# Reading the interface of a minibinder against KDPG and KHG aldolase

The starting design is a 94-residue minibinder that lays the edge of its sheet alongside a strand of its target, KDPG and KHG aldolase from fabids. Every structure and outcome here comes from prediction, and none has been measured.

Target sequence: MQILSAYEAGAKIVKVYPVSALGGIRYISALKKPFPQIPLVASQGITIDSIGEYILQGASSVVLSDAIFDKEAIAEYNFEKIFKLAHSAALLGNKAVKR

Starting design: GGPFVQKNGIVITVFKLNGDVIFTVSFPKDQDVDPDDVKRALRKKIPNAELEKEKEDDDLYMFMFRAKDGDEDDVTDAVIEVMADLFGFDFFPN

The two are predicted to dock like this:
Amino acid sequence: MQILSAYEAGAKIVKVYPVSALGGIRYISALKKPFPQIPLVASQGITIDSIGEYILQGASSVVLSDAIFDKEAIAEYNFEKIFKLAHSAALLGNKAVKR
Amino acid sequence: GGPFVQKNGIVITVFKLNGDVIFTVSFPKDQDVDPDDVKRALRKKIPNAELEKEKEDDDLYMFMFRAKDGDEDDVTDAVIEVMADLFGFDFFPN
């Protein structure tokens, strides 16, 4: 109901938040059945290990938080390490798209 | 997927760091989207954002920005809007 209302109001993409509390990957796949035409962004509680499956099950994009990073890297402003981890996440998303 | 599904593989990271918001965005090269347009649109939408790092692989581009005094939720929504606009999410009925 809310997803269709947002799309009808002119949204180009719909953010599903908090996705992990709503059922995670299973919720995304369930939403894509009646609404295959609505692009979805999955946000909240996504782990590096789950990125690929979110995309395979129909999320167009995923949003990750600091929870996937080493707390020390965050506290020390170690942007090189943060960037490497974000890049590893990006590679997982790209791999899922290519399958 | 069928003709109604479009997978773009956009991966976004957004988190707060001592009053700043750090965000990354990655996207595939094969989407006919110029990476300079992505950087330009992000800086226009989030004018307090500065580019910190960038990387180009064989198959993807990735950028990291720092937005001083940013709000995490506002930045997240702004990044999603920019990427949706540039990647043209469309409906394809058959």

Binder residues G9, I10, I12 and V14 form backbone hydrogen bonds along target S60 to L64. The face of the binder's sheet covers a target helix bearing F83, A86, H87 and A90, while binder F15 and L17 reach toward target F69, I74 and Y77. A binder helix adds nonpolar contacts and a salt bridge from its D77 to target K15.

Each mutant is compared with the baseline, the best design so far. All mutations are in the binder, and target residues are labelled as such.

## 1. D57K

What happens when D57K reverses the charge of a loop residue?

Prediction: The mutant ranks about the same, and the baseline stays. D57 hydrogen-bonds to target H87, which lysine only grazes. Neighboring D58 now meets target H87 and L91, possibly making up for the loss.

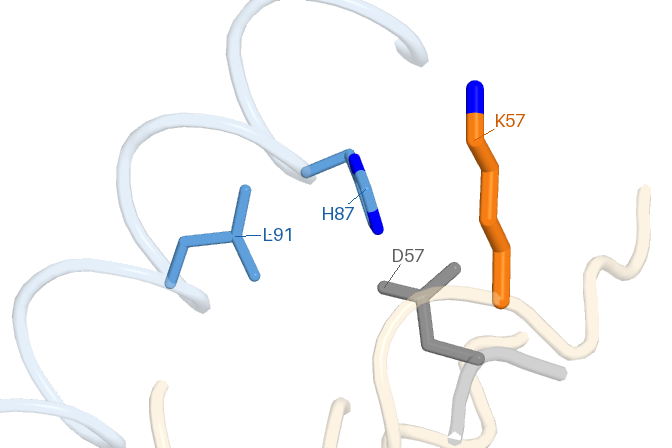
D57K beside target H87 and L91, with the old side chain gray, the new one orange and target residues blue. Dashes in these pictures mark polar contacts in a single prediction; the text follows the consensus of the predictions, so the two can differ.

## 2. L17F, K53R, M62V

How does the sheet respond to L17F, K53R and M62V?

Prediction: The ranking hardly moves, so none is kept. F17 reaches target I74, Y77 and F79, just as leucine does. R53 and the shorter V62 both retain target F83, but R53 gives up target F79 and E80, and V62 loses target A86 and H87. The narrower coverage appears tolerable in this combination.

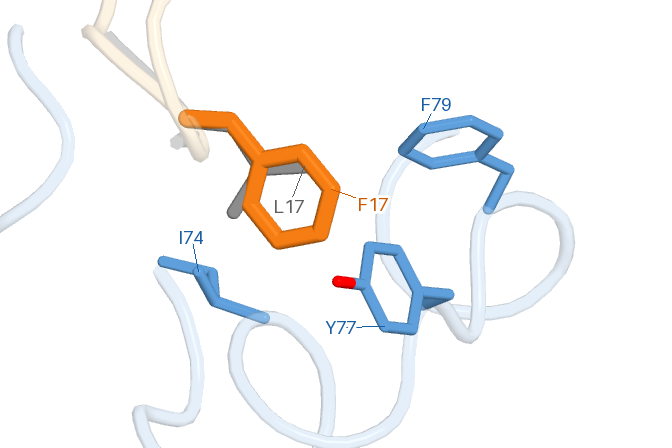
L17F with target I74, Y77 and F79.

## 3. V5L, E52W, A84V

What do the larger side chains of V5L, E52W and A84V do?

Prediction: This mutant ranks level with the baseline and is set aside. On the third strand, W52 settles against target F79 while K53 and R66 lose it, suggesting an exchange with little net gain. V84 in the helix touches target I13 as alanine does, and loop residue L5 finds no lasting partner.

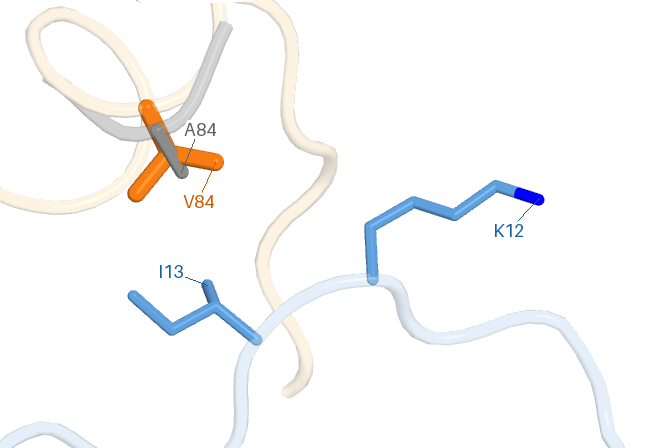
A84V near target K12 and I13.

## 4. V14L, F63L

Does placing leucines in the first and fourth strands, through V14L and F63L, matter?

Prediction: The rank is essentially unchanged, and neither is kept. L14 preserves the backbone hydrogen bond to target L64 and adds one to target D66. Main-chain pairing can accommodate different side chains, which may explain the tolerance. L63 loses only a glancing contact with target F83.

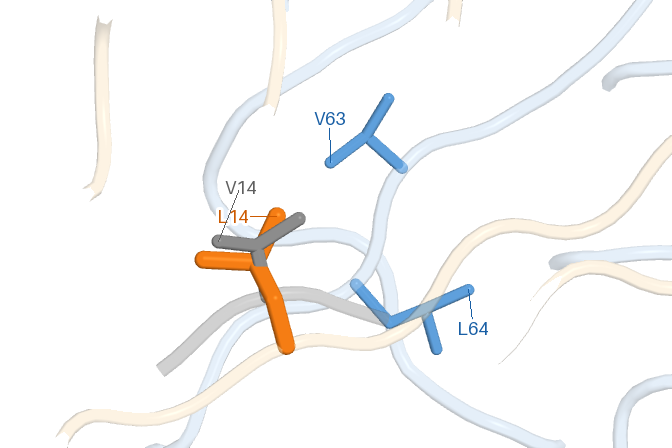
V14L alongside target V63 and L64.

## 5. V5G, I22M, L60Y

How does the design fare with V5G in a loop and I22M and L60Y in the sheet?

Prediction: It ranks worse, and the baseline stands. Y60 keeps leucine's contacts with target A90, L91 and N94 and hydrogen-bonds to target H87, against which D57 no longer rests. M22 still meets target F79, while G5 loses a faint touch on target P36. Crowding by tyrosine or flexibility from glycine could be responsible, but the effects cannot be separated.

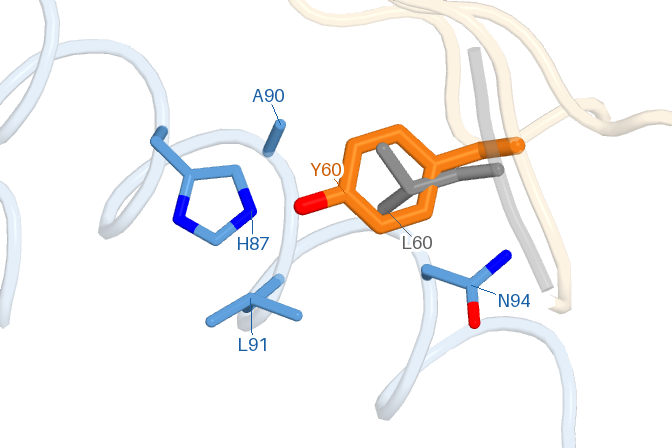
L60Y among target H87, A90, L91 and N94.

## 6. D57Q

What if D57Q replaces the loop's acid with a neutral amide?

Prediction: It ranks about even and is not carried forward. Q57 lies against target H87 without the hydrogen bond, and D58 again picks up target H87 and L91. Together with D57K, this suggests that the aspartate's bond is dispensable.

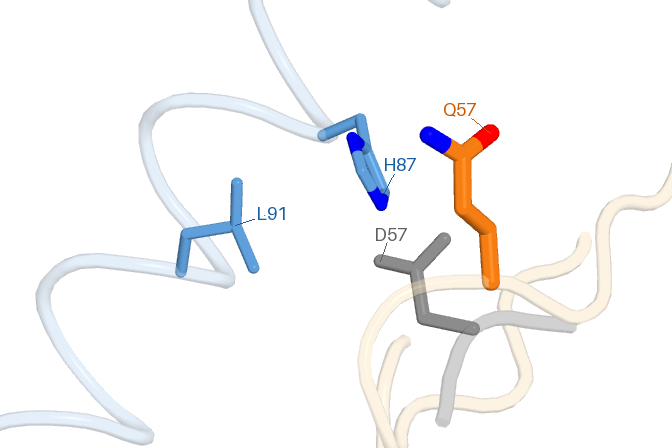
D57Q beside target H87 and L91.

## 7. F15Y, L17I, F89L

What follows from F15Y and L17I on the first strand, with F89L in the tail?

Prediction: The mutant ranks much like the baseline, which remains. Y15 keeps target D66, F69 and I82 but loses target I74, and I17 loses target F79. L89 stays on target I13 and trades target P39 for K12. New contacts elsewhere, including a backbone bond from V14 to target D66, may offset the losses.

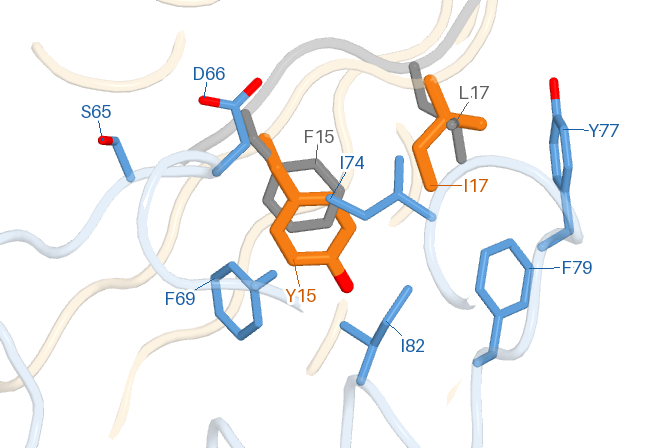
F15Y and L17I with target D66, F69, I74, Y77, F79 and I82.

## 8. I22V

Does trimming a carbon from a second-strand side chain with I22V register?

Prediction: The ranking holds steady, and isoleucine stays. I22 rests against target F79, whereas valine scarcely reaches it. That nonpolar contact seems to contribute little on its own.

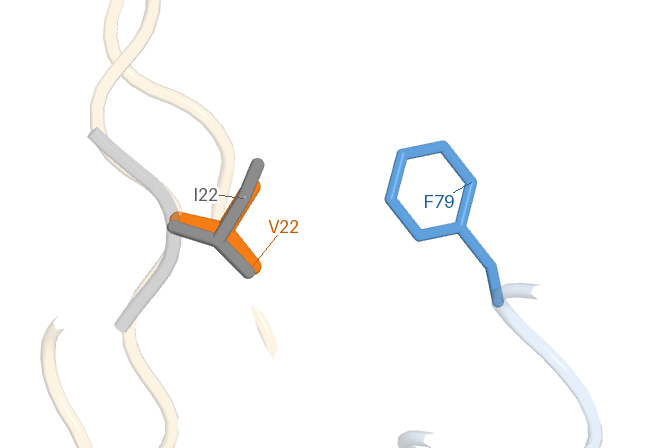
I22V next to target F79.

## 9. Q6L, M62K, F89I

Where does a mutant land with Q6L and F89I in loops and M62K on the fourth strand?

Prediction: It ranks far worse and is dropped. The binder cannot be placed reliably, so its new contacts are unknown. In the baseline, M62 covers target F83, A86 and H87, and burying a charged lysine there would plausibly be costly. However, changing Q6 near target S60, or F89 on target I13 and P39, may also contribute.

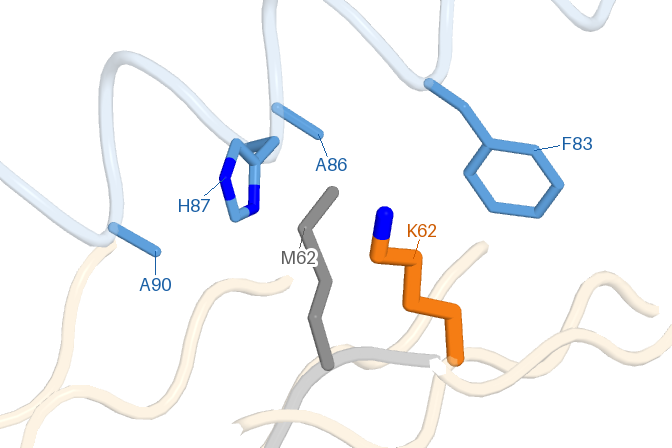
M62K with target F83, A86, H87 and A90.

## 10. T13F, N18F, K55N

What comes of adding aromatic rings with T13F and N18F, together with K55N?

Prediction: The combination ranks worse and is discarded. On the first strand, F13 keeps target L64 and F69 and extends to target I68, A86 and A89. Loop residue F18 touches target Y77 but loses asparagine's hydrogen bond, while N55 gains one to target H87. The broader contact does not explain the decline, though the large ring at position 13 might strain the fit.

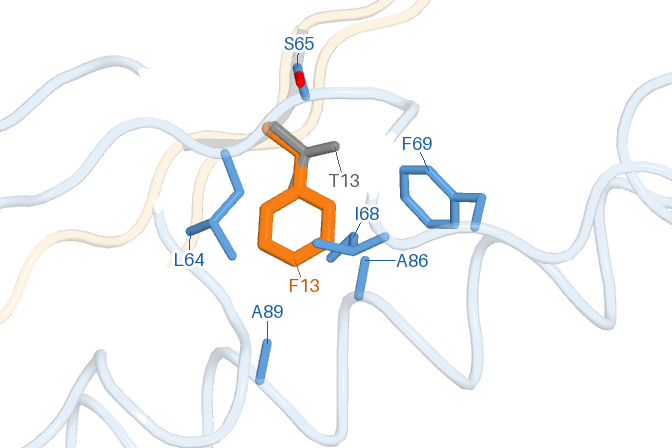
T13F among target L64, I68, F69, A86 and A89.

## 11. M62L, D90E

How do the conservative swaps M62L and D90E compare with the baseline?

Prediction: The mutant ranks better and becomes the baseline. Like methionine, L62 sits on target F83, A86 and H87, while tail position 90 has no stable target contact before or after. Leucine is therefore the likelier cause, perhaps fitting the same patch with less flexibility, although neither mutation is tested alone.

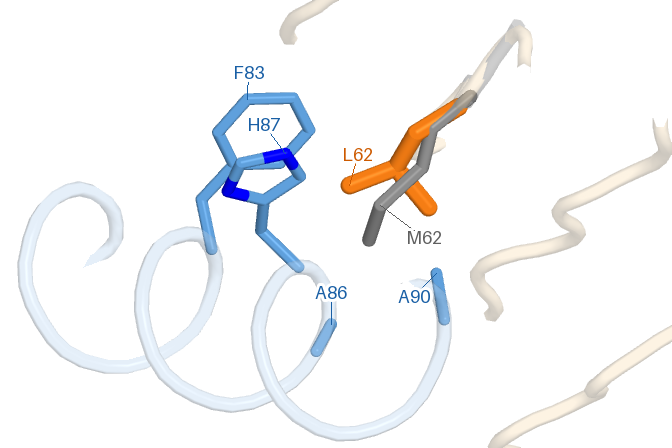
M62L facing target F83, A86, H87 and A90.

## 12. T24V, S26M

What happens when T24V and S26M make the second strand more hydrophobic?

Prediction: This pair ranks far worse and is not kept. Position 24 still faces target A86 and position 26 target A90, while L62 loses target A86 and V11 loses target A89. These modest shifts do not readily explain so large a drop. The sheet may lie too close to the alanines to accommodate methionine, or the lost hydroxyls may matter.

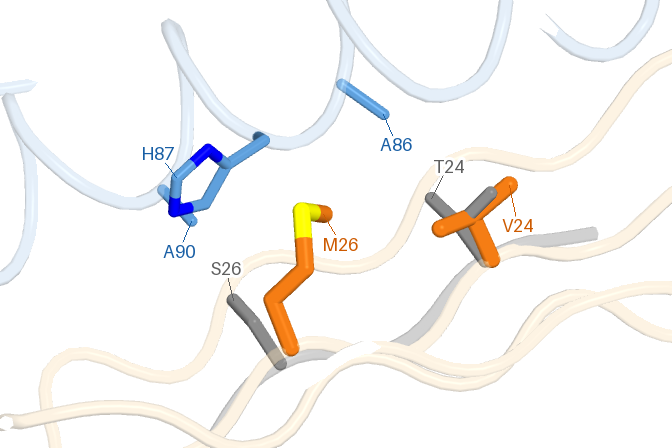
S26M and T24V opposite target A86, H87 and A90.

## 13. F15R

What does exchanging a ring for a positive charge, F15R, do on the first strand?

Prediction: F15R ranks better and joins the baseline. Phenylalanine touches target D66, F69, I74 and I82. Arginine gives up the last two but forms a salt bridge with target D66 and stays against target F69. Its charged tip and long carbon stem probably suit this mix of acidic and nonpolar surface. Nearby, the V14 backbone gains a hydrogen bond to target S65, and N18 loses its bond to target Y77.

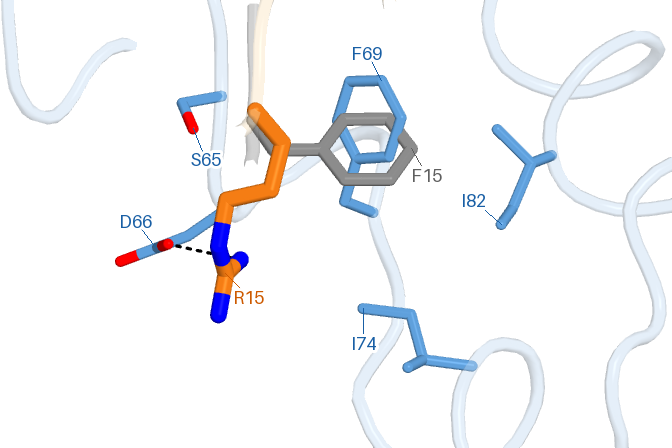
F15R with target S65, D66, F69, I74 and I82.

## 14. F89T, F92S

How does the design respond when F89T and F92S put small polar residues in the tail?

Prediction: It ranks about the same, leaving the baseline in place. F89 lies against target K12 and I13, and F92 against target A9, G10 and A11. T89 merely brushes target K12, and S92 has no steady partner, so these aromatic contacts appear expendable.

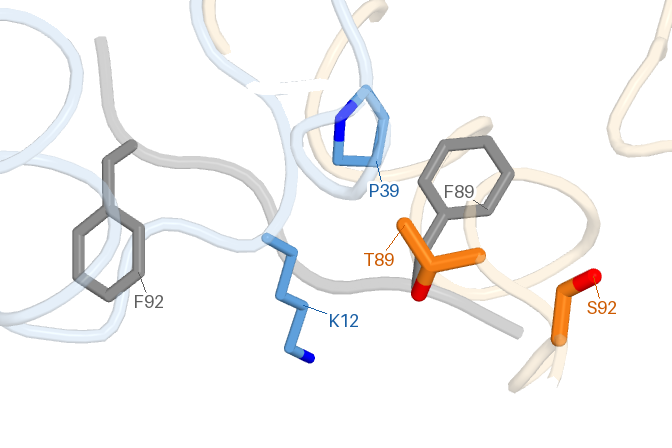
F89T and F92S near target K12 and P39, with the old binder overlaid on the new pose.

## 15. F4Q, Q31F, K53R

What is the effect of F4Q and Q31F in loops, plus K53R on the third strand?

Prediction: The mutant ranks better, and all three mutations enter the baseline. F31 finds a nonpolar partner in target V97, where glutamine has no stable contact. Position 4 remains unengaged, and R53 keeps target F83 but loses target F79 and the salt bridge to target E80. Elsewhere, K7 gains a hydrogen bond to the backbone of target L56, and N8 gains one to target S60. F31 is a plausible contributor, but its effect is not isolated.

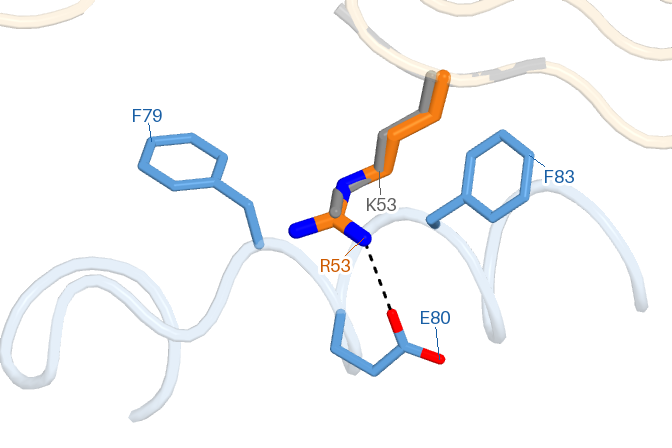
K53R beside target F79, E80 and F83.

## 16. N8D, R15F, N18D

What if N8D and N18D add acids to the loops while R15F restores the original ring?

Prediction: The result ranks worse, so the baseline is retained. F15 regains target I74 and I82 but forfeits the salt bridge to target D66. D8 touches target S60 without asparagine's hydrogen bond, while D18 gains one to target Y77. The decline agrees with a preference for arginine at position 15, though the new acids may share responsibility.

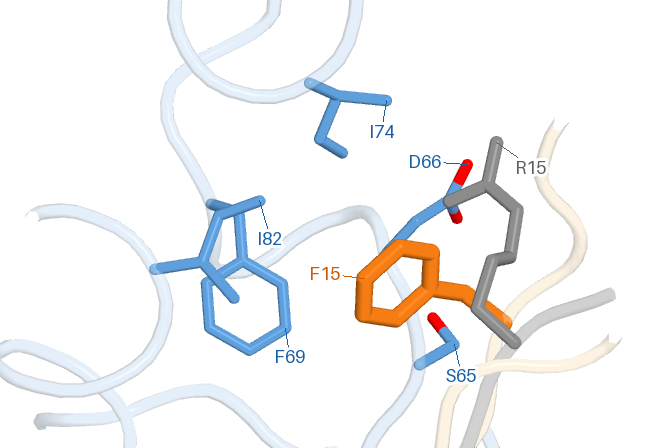
R15F with target S65, D66, F69, I74 and I82.

## What this target wants from a binder

The best design is mutant 15, which carries F4Q, F15R, Q31F, K53R, M62L and D90E. It ranks far better than the start, and its interface is predicted with confidence.

Final design: GGPQVQKNGIVITVRKLNGDVIFTVSFPKDFDVDPDDVKRALRKKIPNAELEREKEDDDLYLFMFRAKDGDEDDVTDAVIEVMADLFGFEFFPN

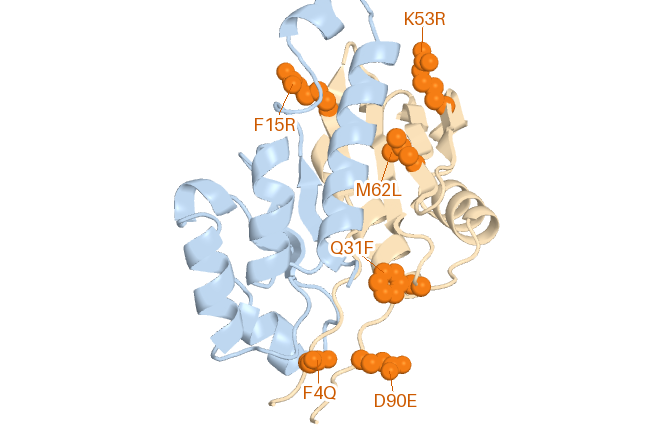
The final complex, with the target pale blue, the binder pale orange and side chains that differ from the start as orange spheres.

The predictions favor a binder whose residues 9 to 14 pair through their backbone with target S60 to L64, and whose sheet covers the neighboring target helix. The clearest side-chain preference is arginine at position 15, which meets both the charge of target D66 and the ring of target F69. Leucine at 62 against target F83, A86 and H87, and phenylalanine at 31 against target V97, also appear favorable, though each arrives with other mutations. The best design retains small hydroxyl-bearing residues at 13, 24 and 26, leucine at 60, and the salt bridge from D77 to target K15.

Position 57 and the tail's aromatic residues are more forgiving. Judging from combined mutations, the predictions disfavor a positive charge at 62 and extra bulk at 13, 26 or 60. They favor side chains that match the local space and charge over those that simply touch more of the target.